# Designing a minibinder against an acetyltransferase

The target is an acetyltransferase from Halobacteriovorax marinus.

Target sequence: MIIKGQKLSEVDHKTLENLKALDRAQFPFPWSEKSWEQAQLVDEYIVFYNVDVTCFCLFLMSPLEKLAHLLKITVSQSDRGKGLGKELLRSAFVQFRVQGFERSILEVETLNAPAIALYERCGFKKIHLHKKFYSNGADAHIMEIYL

Starting binder: VEEDRAYLKELIERFKNRFNEILDTFDLGEDKKEYLREQFDKSLGRFKFKDEKDKTKLLRFFIALAHAIEDRAYE

All structures and binding changes here are computational predictions, and none is confirmed by measurement.

## Round 1

Q: Is the A68M variant's predicted binding stronger or weaker than that of the starting binder, our first template?

A: Far weaker. On the binder's third helix, A68 rests against target W31 and L71, with a backbone hydrogen bond to W31. Methionine leaves no reliable binding pose, suggesting little room for a longer side chain.

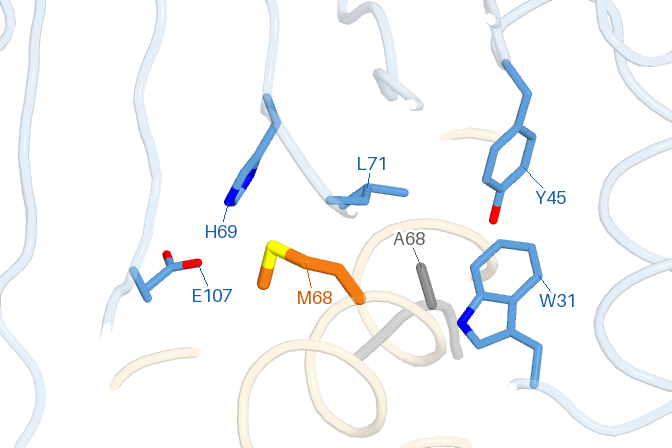
A68M near target W31, Y45 and L71, with the old side chain gray, the new one orange and target residues blue. In every panel, a dashed line is a polar contact in that particular model; the text goes by what most predictions agree on, which may be fewer bonds.

## Round 2

Q: Help me check: is H67T+A68V predicted to bind better than the template?

A: No, far more poorly. Binder H67 only grazes target Q38, whereas A68 fits closely against the target. The variant cannot be placed confidently. Valine's branching may crowd the site, though either replacement could be responsible.

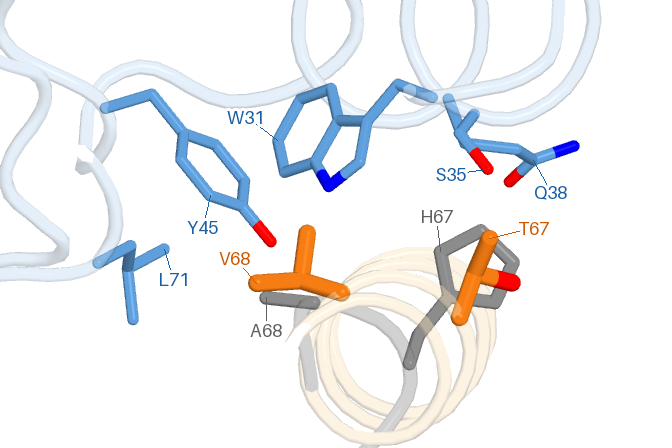
H67T+A68V beside target W31, Q38 and L71.

## Round 3

Q: Were the binder to carry A68W, how would it fare against the template?

A: Far worse, by prediction. Alanine's contacts with target W31 and L71 give way to an uncertain pose. Tryptophan, like methionine, is hydrophobic, so bulk is the likelier problem.

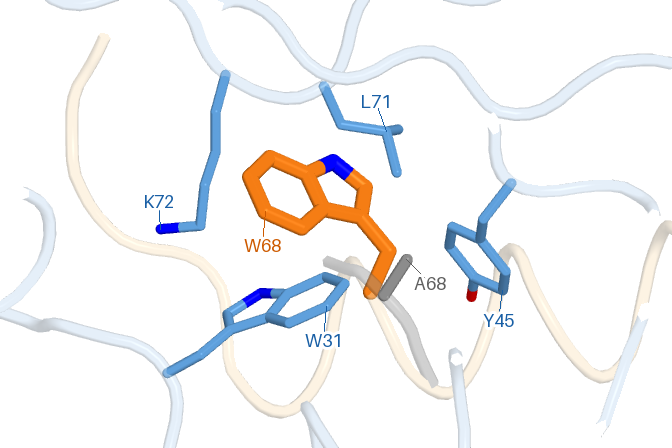
A68W among target W31, Y45, L71 and K72.

## Round 4

Q: Pick the word for K32W+A68F's predicted binding: stronger or weaker?

A: Weaker. K32, on the binder's second helix, lies against target F133 and Y134. With aromatic rings there and at 68, no dependable pose emerges. Crowding at 68 would fit, but the two effects cannot be separated.

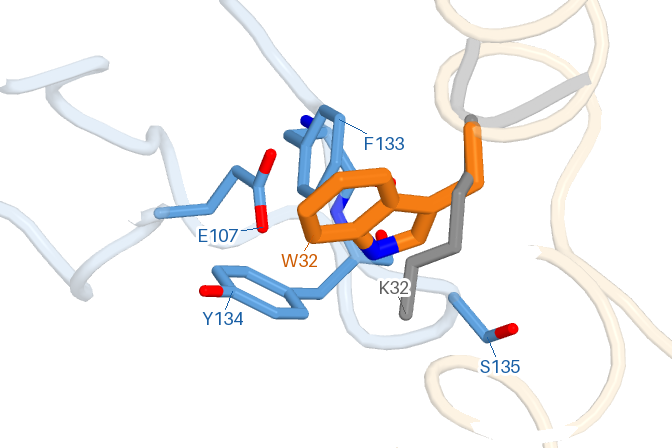
K32W, laid onto the template's pose, near target F133 and Y134.

## Round 5

Q: Is the D31S+K32Q version expected to be a better binder than the template?

A: Yes, and it becomes the template. Binder D31 leans on target K132, whereas S31 hydrogen-bonds to the backbone of target K131. Binder Q32 keeps lysine's contact with target F133 but not Y134. Elsewhere, binder D71 and Y74 gain contacts with target W31 and F29, respectively. Neutral polar groups may suit this target loop, though neither replacement is tested alone.

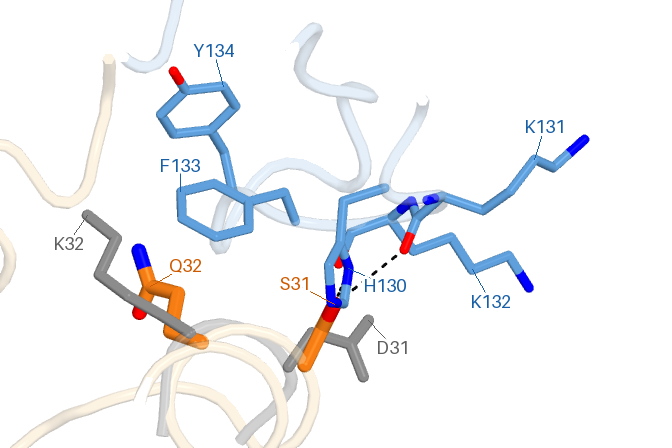
D31S+K32Q alongside target K131, K132, F133 and Y134.

## Round 6

Q: How would a binder carrying G29T compare with the template?

A: It is predicted to bind better, and T29 is carried forward. G29, in a binder loop, has no lasting target contact. Threonine hydrogen-bonds to the backbone of target F133 and nestles against F133, Y134 and S135. Being compact and partly polar, it plausibly fills a gap beside the exposed backbone.

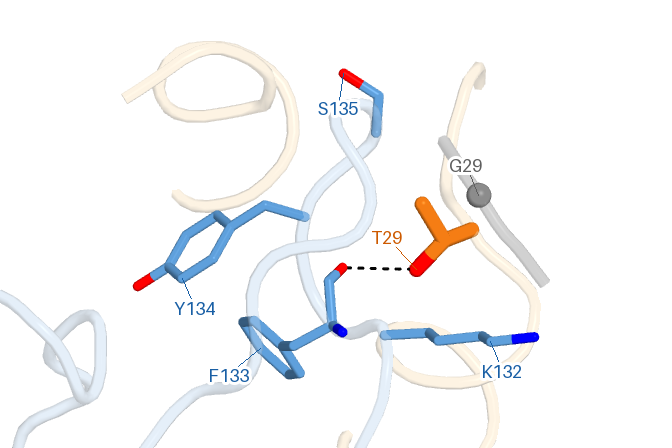
G29T next to target F133, Y134 and S135.

## Round 7

Q: Stronger or weaker: what is the binding prediction for E38I+L58R+R60H+E75Y?

A: Weaker. Binder H60 loses arginine's salt bridge to target E44, while position 38 remains marginal. Binder R58 gains a salt bridge to target E65, and Y75 reaches target F27 and N112. Elsewhere, binder F47 loses target L64, and binder A73 its backbone bond to target S135. The losses may outweigh the gains, but no single replacement can be blamed.

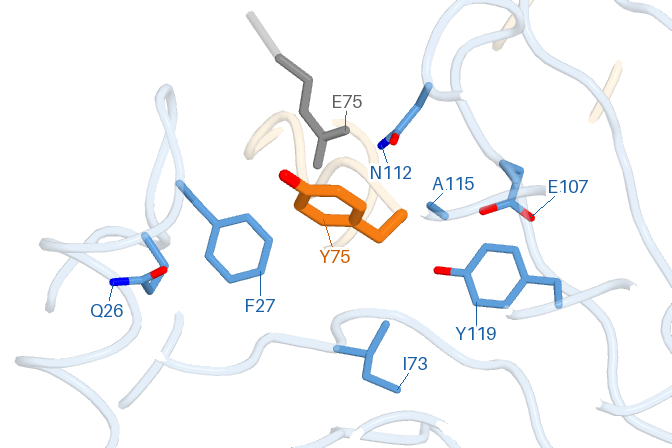
E75Y near target F27 and N112, with the old binder laid onto the new pose.

## Round 8

Q: Check this with me: does Y74R improve predicted binding?

A: No, the two are on par, so the template stays. In the binder's tail, Y74 touches target F29 and S135, while arginine finds no steady partner. Binder R60's salt bridge to target E44 also disappears. These contacts apparently contribute little.

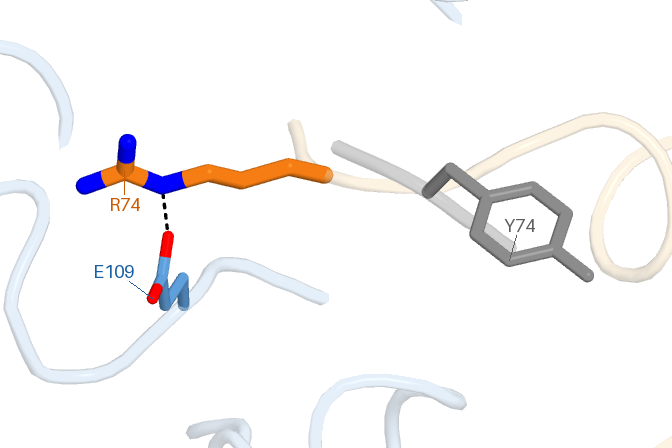
Y74R and target E109, with the old binder laid onto the new pose.

## Round 9

Q: Suppose the binder carries Q32V+R46F+F47I+R72Y. How does it fare?

A: Far worse in the prediction, with no trustworthy pose. In the template, binder Q32 bonds to target F133's backbone, R46 pairs with target E65, F47 contacts target L64 and E65, and R72 pairs with target E107. Removing several polar partners, two facing acidic residues, may be too costly.

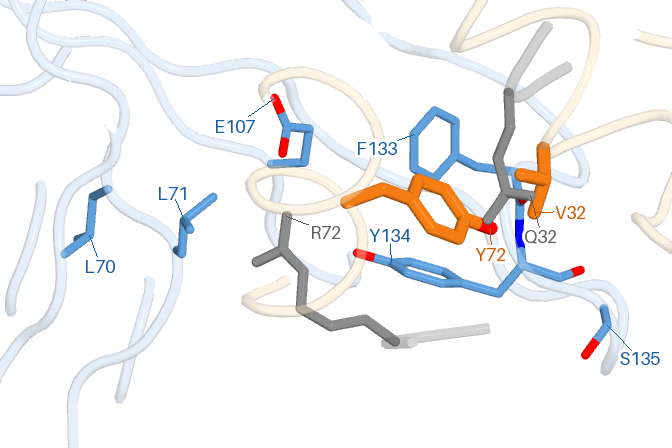
Q32V+R72Y, laid onto the template's pose, near target L71, E107 and F133.

## Round 10

Q: Which word fits Y7E+F47Q+R72Q+E75Q's predicted binding: stronger or weaker?

A: Stronger, and all four enter the template. Binder Q47 exchanges phenylalanine's packing for a hydrogen bond to target E65, a natural partner for an amide. Binder Q72 gives up the salt bridge to target E107, position 75 remains peripheral, and position 7 has no steady contact. The new bond may help, but these contacts do not fully explain the gain.

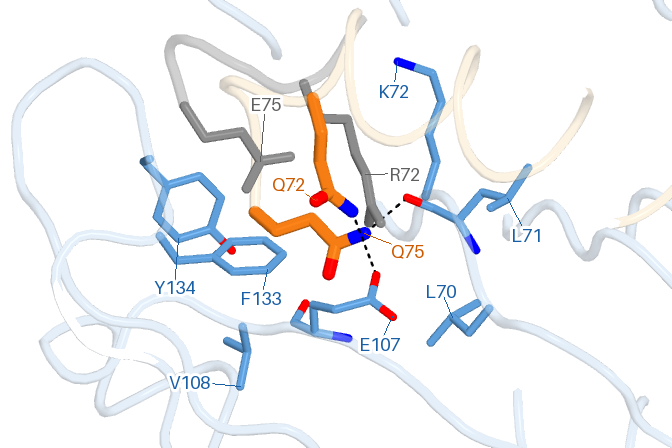
R72Q+E75Q near target L71, E107 and Y134, with the old binder laid onto the new pose.

## Round 11

Q: Is the Y35L version predicted to be the better binder?

A: No, the poorer one. Y35, on the binder's second helix, lies against target E107, H130, F133 and I142 and hydrogen-bonds to E107. Leucine touches the same residues but cannot make that bond. Tyrosine's hydroxyl, and perhaps its broad ring, seems to matter.

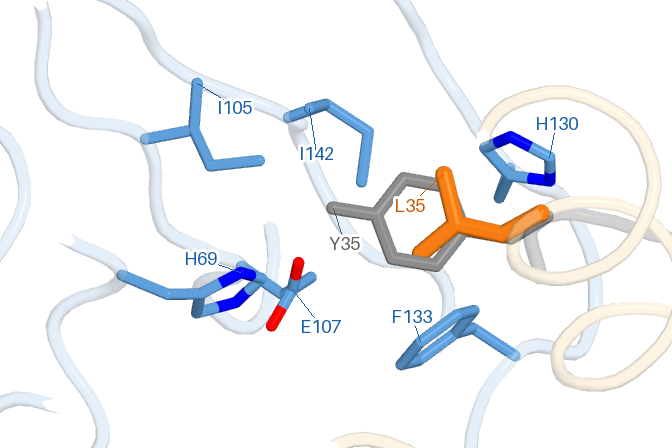
Y35L amid target E107, H130, F133 and I142.

## Round 12

Q: Were the binder to carry T29A+D71L, how would it compare?

A: Far worse, by prediction. Binder A29 touches only target S135, losing threonine's backbone bond and its packing against target F133 and Y134. Nearby, binder S31 switches backbone partners and Q32 loses its bond. Binder L71 still meets target W31 but lacks aspartate's bond to target S35. Given round 6, the loss of T29 is the likelier cause.

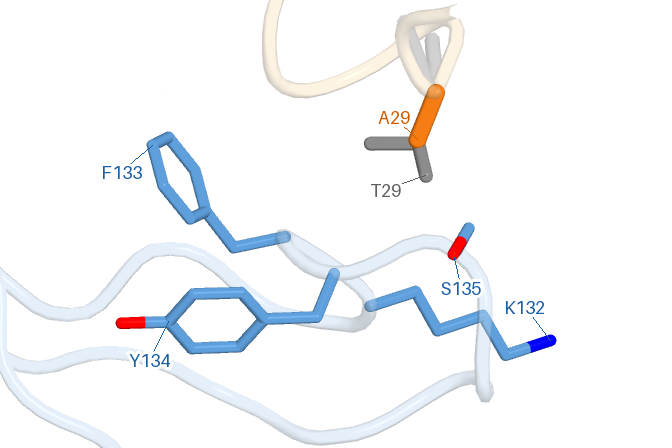
T29A beside target F133, Y134 and S135.

## Round 13

Q: Is modelled binding stronger or weaker with D71S+Y74E?

A: Neither; it is about equal, and the template stands. Binder S71 stays against target W31 without the bond to target S35, while E74 only brushes target F29, where tyrosine rests. Both that bond and the tyrosine's packing appear dispensable.

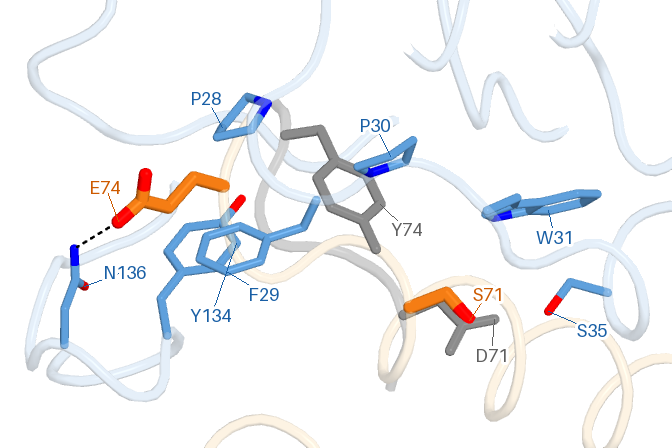
D71S+Y74E near target F29, W31 and S35.

## Round 14

Q: Help me decide: is Q32Y predicted to outperform the template?

A: No, it is far poorer. Both side chains touch target F133, but the variant loses the hydrogen bond to that residue's backbone. A slim, flexible amide probably suits this loop better than a large ring. Renewed contact between binder A68 and target W31 does not compensate.

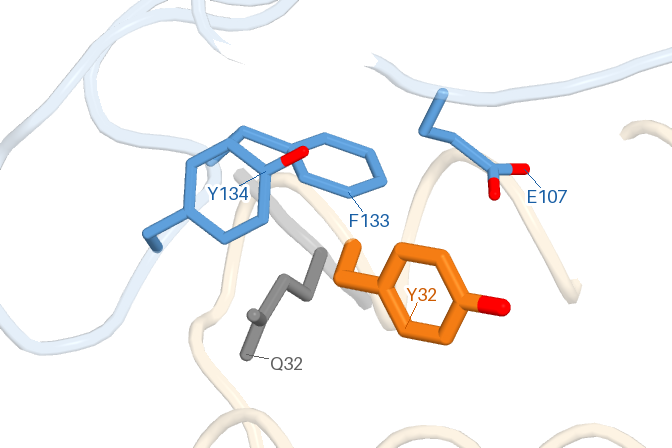
Q32Y with target E107, F133 and Y134.

## Round 15

Q: How would S43A+D71M fare relative to the template?

A: It is predicted to bind better, and both replacements are kept. Binder A43 still touches target E65, and M71 still touches target W31, although the hydrogen bonds to target E65 and S35 go. Methionine may suit the tryptophan ring better than a charged group does, and alanine may steady the second helix. Their shares are unknown.

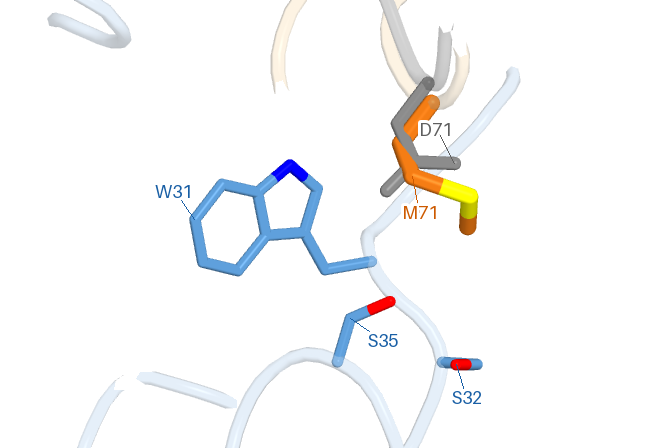
D71M beside target W31, S32 and S35.

## Round 16

Q: Choose the word for Y35M+L58H's predicted binding: stronger or weaker?

A: Far weaker. Binder M35 loses tyrosine's bond to target E107 and its contact with target I142. On the binder's third helix, L58 rests on target E65, whereas histidine merely skims target L64. Binder H67 gains a bond to target Q38, evidently too little to compensate. This echoes Y35L, though L58H may add to the damage.

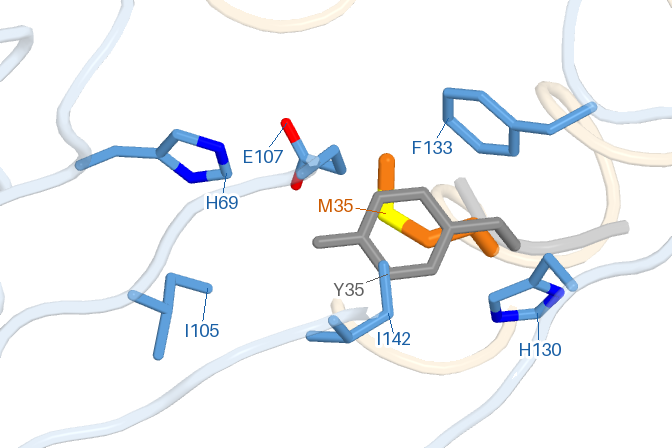
Y35M among target E107, H130, F133 and I142.

## Round 17

Q: Is Y35E+F61Y+L65W+A68F expected to be a better binder?

A: No, a far poorer one, with no convincing pose. Binder Y35 faces target E107, which glutamate could repel. Binder F61 covers target L60 through S62, L65 meets target H69, and A68 meets target L71. Enlarging all three may overfill this helix face, although the causes are entangled.

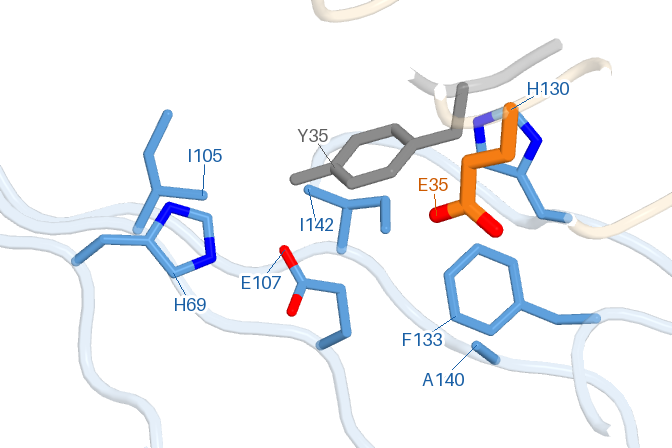
Y35E, laid onto the template's pose, near target E107, H130 and F133.

## Round 18

Q: Were the binder to carry F61Y+Y74R, how would it fare?

A: Worse, by prediction. Binder Y61 keeps target L60, M61 and S62 and adds a hydrogen bond to target H69, but loses target L67. Binder R74 now touches target F29, while binder L58 leaves target E65. Since Y74R alone is neutral in an earlier template, suspicion falls on F61Y: burying a hydroxyl may cost more than its bond repays.

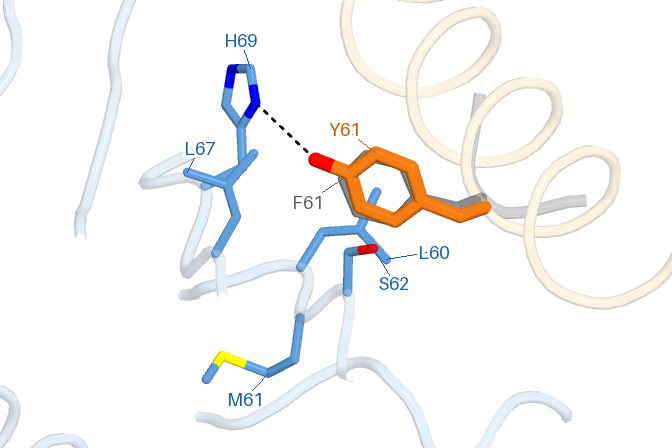
F61Y against target L60, M61, S62, L67 and H69.

## What this target wants

The best design comes from round 15 and is predicted to bind far better than the start, with a confidently modelled interface. It carries Y7E+G29T+D31S+K32Q+S43A+F47Q+D71M+R72Q+E75Q.

Final binder: VEEDRAELKELIERFKNRFNEILDTFDLTESQKEYLREQFDKALGRQKFKDEKDKTKLLRFFIALAHAIEMQAYQ

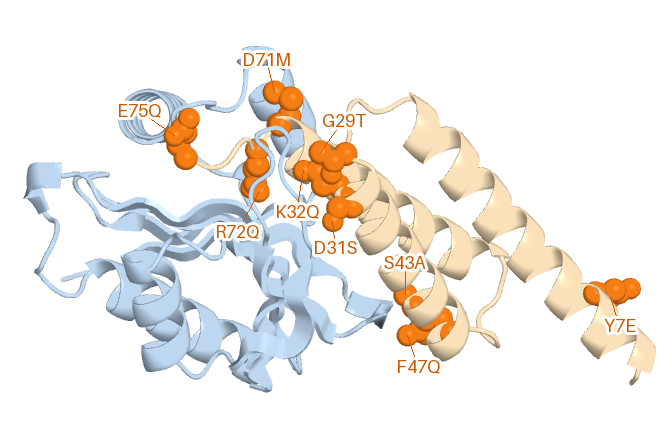
The final complex, with the target pale blue, the binder pale orange and side chains that differ from the start as orange spheres.

Along the target's K131 to S135 loop, the predictions favor neutral polar residues that bond to its backbone: binder T29, S31 and Q32, with the clearest evidence for T29 and Q32. Binder position 35 favors tyrosine, which combines packing with a bond to target E107.

Against the target's strands, they favor a closely fitted nonpolar face of binder F61, L65 and, especially, small A68. Around target L64 and E65, the favored design offers A43, R46, Q47 and L58, and it sets M71 against target W31, although these positions are tested only in combinations. Binder position 74 appears tolerant.

The predictions argue against bulk at binder position 68, large rings at 32, losing tyrosine at 35 and, less certainly, adding a hydroxyl at 61.